# Reading the interface between a minibinder and BtrG

The binder covers a patch of loops and helices on butirosin biosynthesis protein BtrG from Enterococcus. This surface offers two neighboring phenylalanines, a loop with accessible backbone and charged side chains, and a helix bearing methionine and threonine. The 65-residue minibinder lies across it with two helices.

Target sequence: MNHELSKTLPLFTYGSLMENFFNYELYLKDRIKEKPQKARMKGELYHLDTKGYPALLPGSQWVYGEVLELLDFEQDIQVLDQLEGFNQGVPNEYHREKTTVYGWNETTQSYDRPLTAYVYRYAVEHDPTFEQHRILLATGDWRHYMEKNTTKTSEKQES

Starting binder: SMTKEERKAELEINIESLKKQIKYLKIKGQKLGMTGKNQAKLDRLEAALKAYEEEYARIKEELKQ

In silico complex, binder last:
Amino acid sequence: MNHELSKTLPLFTYGSLMENFFNYELYLKDRIKEKPQKARMKGELYHLDTKGYPALLPGSQWVYGEVLELLDFEQDIQVLDQLEGFNQGVPNEYHREKTTVYGWNETTQSYDRPLTAYVYRYAVEHDPTFEQHRILLATGDWRHYMEKNTTKTSEKQES
Amino acid sequence: SMTKEERKAELEINIESLKKQIKYLKIKGQKLGMTGKNQAKLDRLEAALKAYEEEYARIKEELKQ
């Protein structure tokens, strides 16, 4: 049997795995080589309002997030694959794919450092409710969306 | 460094996302059956929510002073 081990690569995050979100605290804070760095990639970003997390699809817009390196890639990526529902013996919720991302360069003050990274692309083909709950994020920035929309919601909501 | 007001806003974002994800997992488990992996995920999310809500309450009290 041909066992294809995942090639060690950085991870691009755009949702609750970003720094200061709960999945970063739960799964990444003590499992990365250094703090995540700002990055962006080409895509099309949605928020899934009823699920509370974002969906990345292919596209030509900028999606803003972070890039990081795992301490022990082979062990750590398997935990994240389970979290994201990739390759778990059931239809995927996300696909882990290679993509080009562009890291932030403090010297040039721009996203001009290309690198290959893994990203979890939403398996929209397995979500029959997608069109009913998707919210297009025209800014491509889920942190910004949540900051803008949570303050309104929290002020009006009872737990 | 993060101010107490900035941390409060950050907690609100996390609490909202956690509540929705917890609700979604519970509904999914009721409809499709709860797997051991999904139960473990739910337990982690509920523990995180509890911790965040406790910190949120503390920060709100501190900001009144």

All structures and binding outcomes here are computed, and none has been measured. Each variant carries one binder mutation and is compared with the reference, the best design so far. Residues belong to the binder unless identified as the target's.

## The target's glycine loop and aromatic patch

S17E changes a helix 1 serine that hydrogen-bonds to the backbone of target G52. According to the prediction, this variant should bind far less tightly than the reference. The model cannot place it with confidence, but a plausible explanation is that glutamate buries a charge among largely nonpolar neighbors.

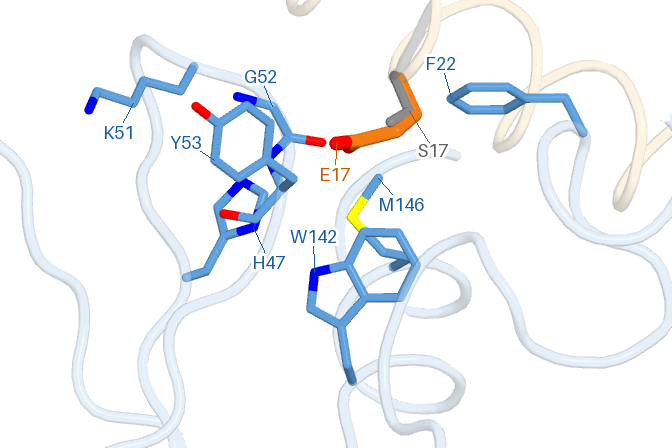
S17E laid onto the reference pose, with the old side chain gray, the new one orange, and target residues including F22, G52 and W142 blue. Only one of the repeated predictions is pictured each time, with dashes for its possible hydrogen bonds; the text counts only contacts that most of the models share.

K20E reverses the charge of a helix 1 lysine that forms a salt bridge and a backbone hydrogen bond with target D49 and rests against target G52. The predicted call is worse binding. Glutamate keeps only the glycine contact, and although Y24 now meets target Y53, that probably cannot offset trading an attractive charge pair for a repulsive one.

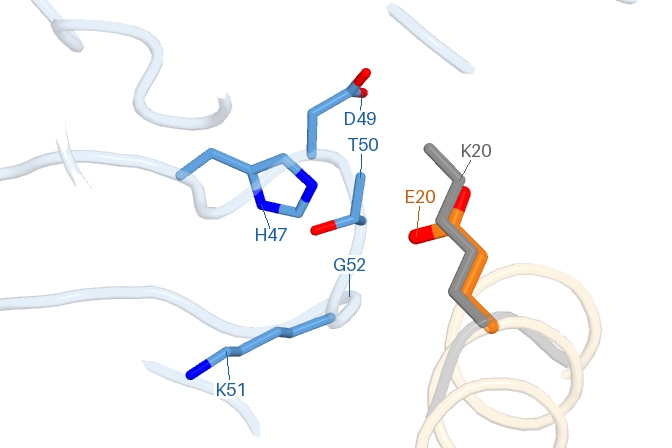
K20E beside target D49, K51 and G52.

Q21R replaces a helix 1 glutamine that nestles against target F22, G52 and Y53 and hydrogen-bonds to the glycine's backbone. The variant's modelled affinity appears far lower than the reference's. No reliable pose emerges; arginine may fit poorly in a space suited to a neutral amide.

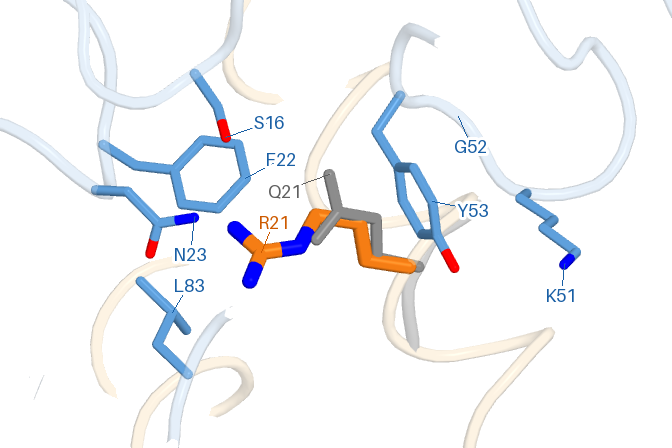
Q21R laid onto the reference pose, near target F22, G52 and Y53.

On helix 2, L45K alters a leucine that leans on target F22. By the model's reckoning, this is a much weaker binder than the reference. Its placement is uncertain, but a charged lysine is probably a poor substitute for leucine's nonpolar cover over the ring.

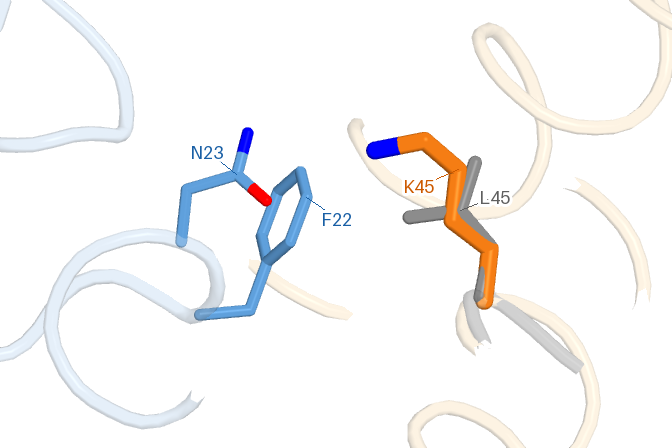
L45K laid onto the reference pose, beside target F22 and N23.

## The middle of helix 1

E16T shortens a side chain that touches and hydrogen-bonds to target T150. The variant is expected to bind less tightly than the reference. Threonine only grazes target M146 and T150, suggesting that reach matters here. Elsewhere, Q21 loses its packing against target G52, and the hydrogen bonds from Y24 to target K51 and from K37 to target Q88 disappear.

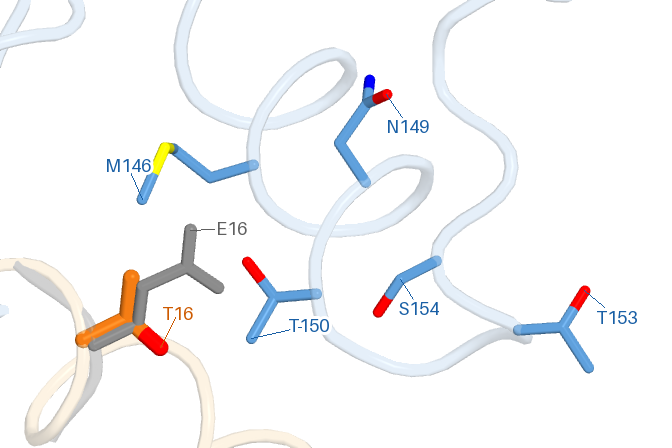
E16T near target M146 and T150.

Q21I puts a branched hydrocarbon where glutamine meets target F22, G52 and Y53. The computed verdict is far worse binding, with no dependable pose. Isoleucine cannot hydrogen-bond to the target backbone, and its shape may also be awkward here.

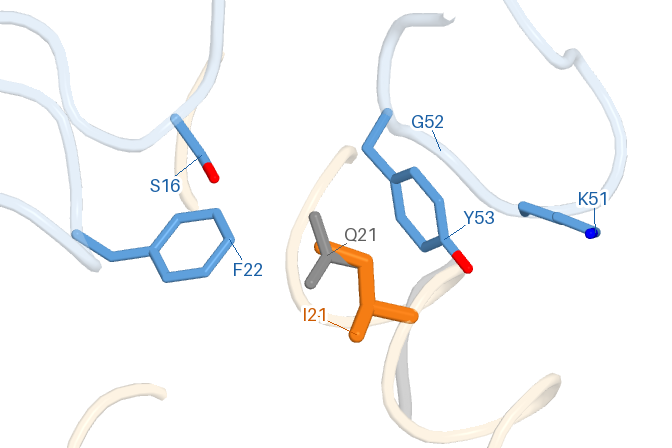
Q21I beside target F22, G52 and Y53.

## The flank of helix 2

R44I replaces an arginine that only brushes target L26 and Y27. Predicted affinity appears higher than the reference's, so R44I is carried forward. Isoleucine touches the same pair just as lightly, while K37 loses contact with target Q82. The contacts do not explain the gain, though a nonpolar residue may suit those neighbors better.

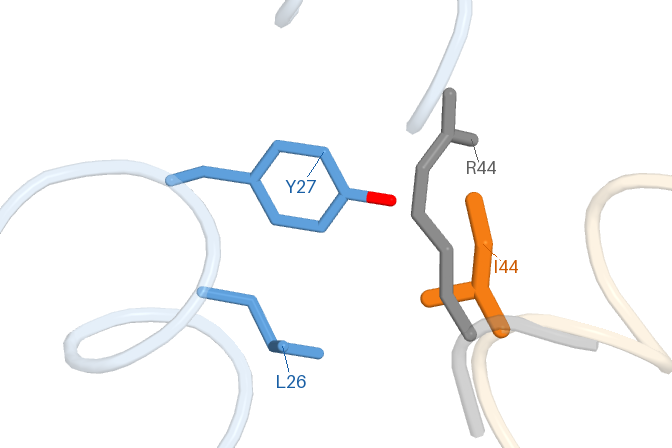
R44I near target L26 and Y27.

K41W changes a lysine that, in the new reference, barely reaches target L83. The model rates this variant a far weaker binder and finds no convincing placement for it. So faint a starting contact explains little, but the bulky indole may crowd the target.

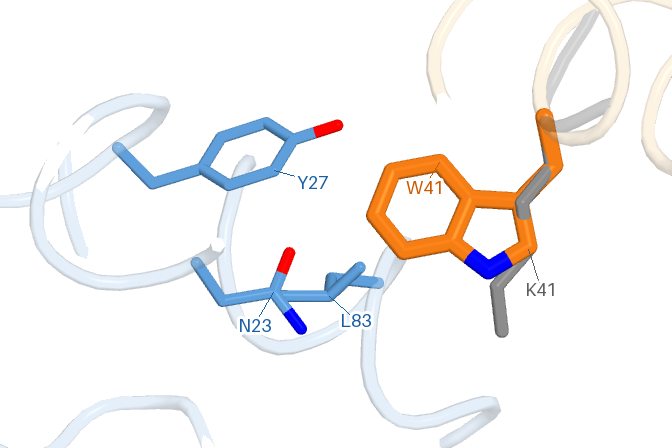
K41W laid onto the reference pose, near target N23, Y27 and L83.

## The binding face of helix 1

I13T alters an isoleucine lodged against target F21, M146, E147 and T150. On the prediction, it should bind far less tightly than the reference. Threonine retains the first two contacts and loses the others. Being smaller and more polar, it probably fills this space less well.

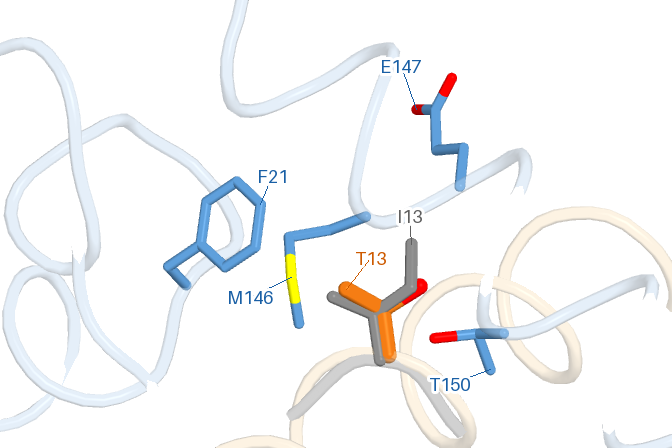
I13T among target F21, M146, E147 and T150.

Q21R is now tried with R44I present, in a reference whose glutamine rests against target Y53 alone. The predicted call is again far worse, and the pose again unresolved. This reference lacks the glutamine's backbone hydrogen bond, which suggests that arginine's size or charge is a problem in itself.

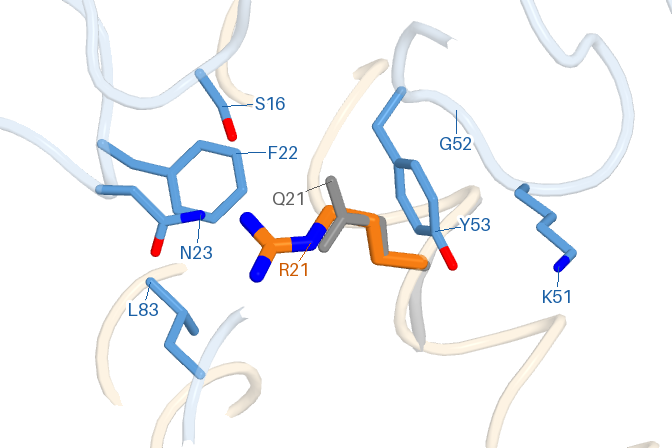
Q21R laid onto the pose of the R44I reference, near target F22, G52 and Y53.

S17R puts a long, positive side chain in place of the serine bonded to the backbone of target G52. Computed affinity looks far lower than the reference's, and no trustworthy pose results. Both signs of charge have now fared badly, consistent with a site where charged groups cannot stay hydrated.

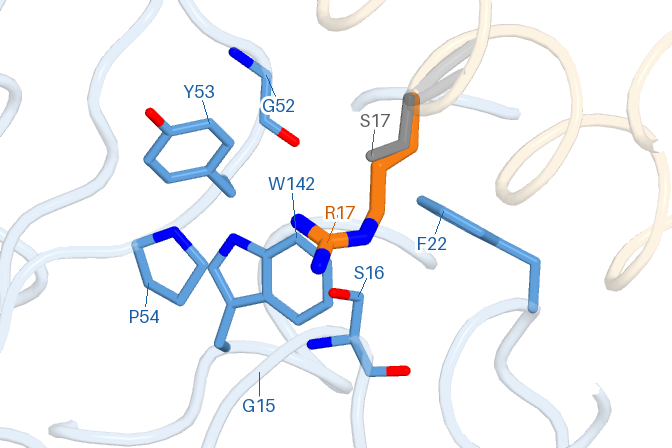
S17R laid onto the reference pose, near target F22, G52 and W142.

N14E replaces an asparagine that hydrogen-bonds to the backbone of target N20 and F22 and lies against target F21 and F22. By the model's estimate, the variant is a much weaker binder, with no settled position. An amide can both donate and accept hydrogen bonds, so the longer glutamate, which only accepts, probably cannot reproduce the arrangement.

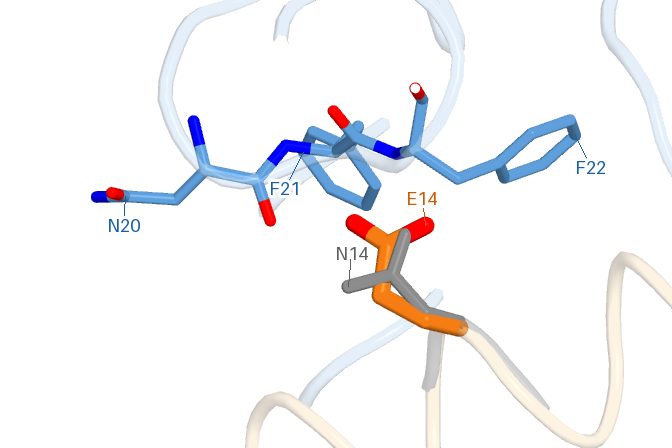
N14E laid onto the reference pose, beside target N20, F21 and F22.

L18D changes the other leucine in contact with target F22. The variant is expected to bind far less tightly than the reference. Its contacts cannot be read with confidence, but as with L45K, the likely cost is exchanging nonpolar packing for a charge beside the ring.

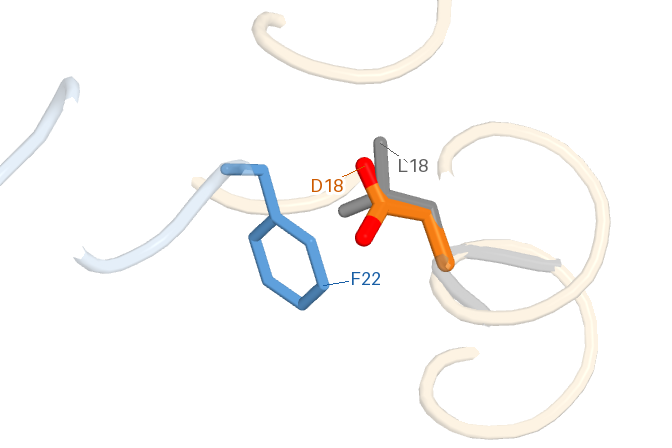
L18D laid onto the reference pose, beside target F22.

## Around target N20, T150 and G52

E10I replaces a helix 1 glutamate that touches and hydrogen-bonds to target N20. The predicted call is better binding, and E10I joins R44I in the reference. Isoleucine gives up the hydrogen bond but packs against both target N20 and F21. M2 also meets target N20, while target E25 gains a salt bridge from R7 and a hydrogen bond from Y52. The benefit may come from the added nonpolar contact, these surrounding adjustments, or both.

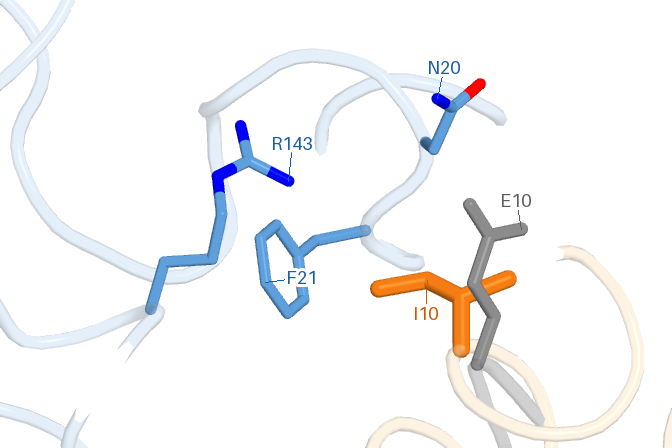
E10I near target N20, F21 and R143.

E16K reverses the charge of a glutamate now lying against target T150 and T153. Modelled affinity seems about the same as the reference's, and glutamate stays. Lysine contacts target T150 and hydrogen-bonds to the backbone of target N149, while A9 picks up target T151. Taken with E16T, this suggests that length matters more here than the sign of the charge.

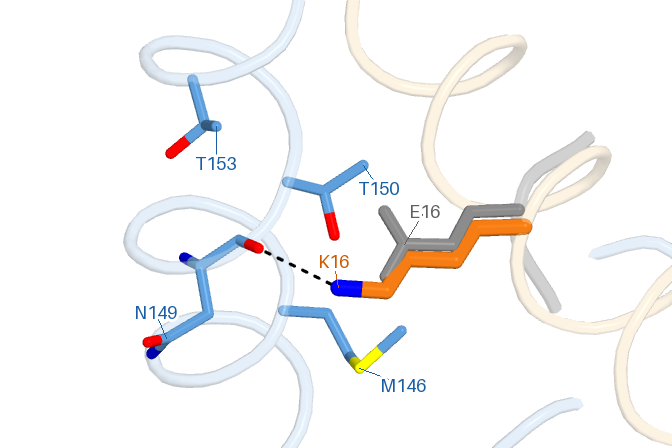
E16K beside target N149, T150 and T153.

M2Q changes a methionine in the binder's opening loop that rests on target N20. By the model's reckoning, the variant binds about as well as the reference, which keeps its methionine. Glutamine scarcely reaches the target asparagine, so this peripheral contact probably contributes little.

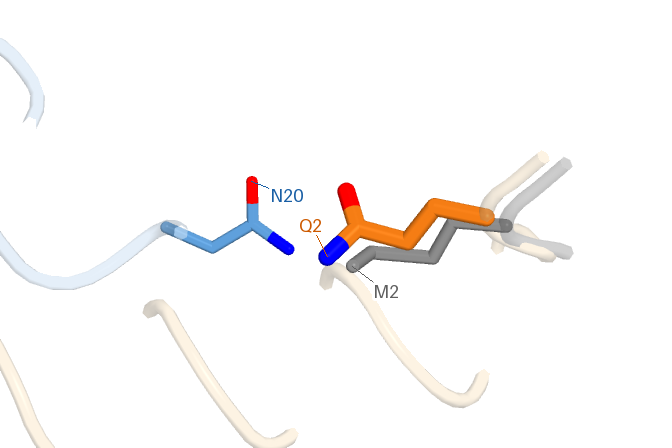
M2Q near target N20.

S17L exchanges the serine hydrogen-bonded to the backbone of target G52 for a larger, nonpolar residue. The prediction is that it should bind more tightly than the reference, and it is kept. Leucine loses the hydrogen bond but contacts target F21, F22, G52, W142 and M146. Q21 regains its packing and backbone hydrogen bond with target G52, while K20 loses contact with that glycine. The site apparently is a hydrophobic pocket that serine underfills, which would also explain the results for glutamate and arginine.

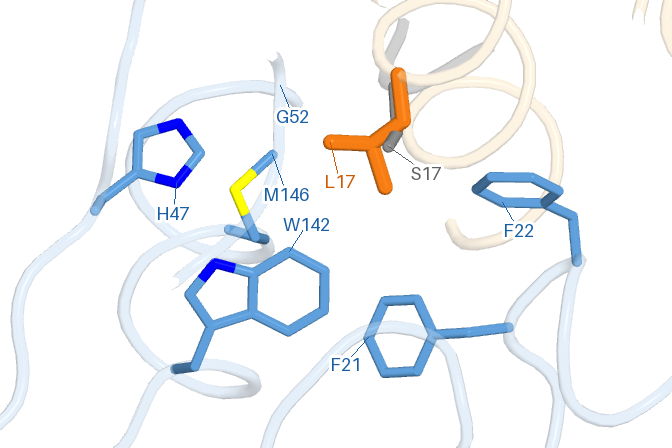
S17L among target F21, F22, G52, W142 and M146.

## The whole interface

The best design combines E10I, S17L and R44I. It is predicted to bind far better than the starting design, and its interface is modelled with confidence.

Final binder: SMTKEERKAILEINIELLKKQIKYLKIKGQKLGMTGKNQAKLDILEAALKAYEEEYARIKEELKQ

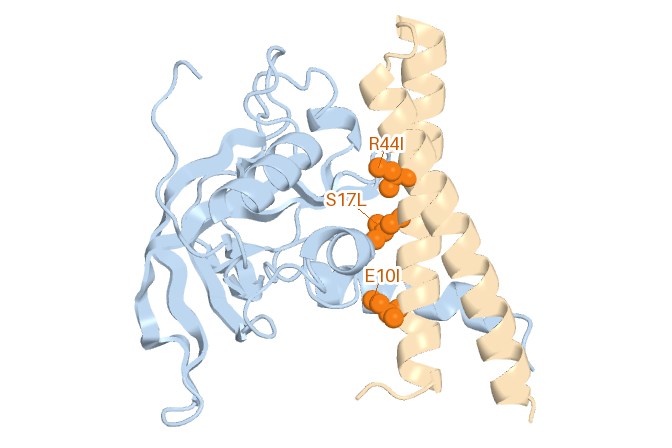
The final complex, with the target pale blue, the binder pale orange, and the side chains changed by E10I, S17L and R44I as orange spheres.

The predictions favor a nonpolar core around target F21 and F22. I10 and I13 cover the first ring, L18 and L45 cover the second, and L17 touches both while reaching target W142 and M146. Isoleucine is also preferred to arginine at position 44, for less clear reasons.

Around that core, they favor well-matched polar groups: neutral amides at 14 and 21 to meet the target backbone, lysine at 20 to pair with target D49, and a long side chain of either charge at 16 to reach target T150. Position 2 accepts methionine or glutamine.

They disfavor charge at 14, 17, 18, 21 and 45, an acid at 20, threonine at 13 or 16, isoleucine at 21, and tryptophan at 41. In these models, a hydrogen bond is worth trading where a nonpolar replacement gains packing, as at 10 and 17, while the amides at 14 and 21 are best retained.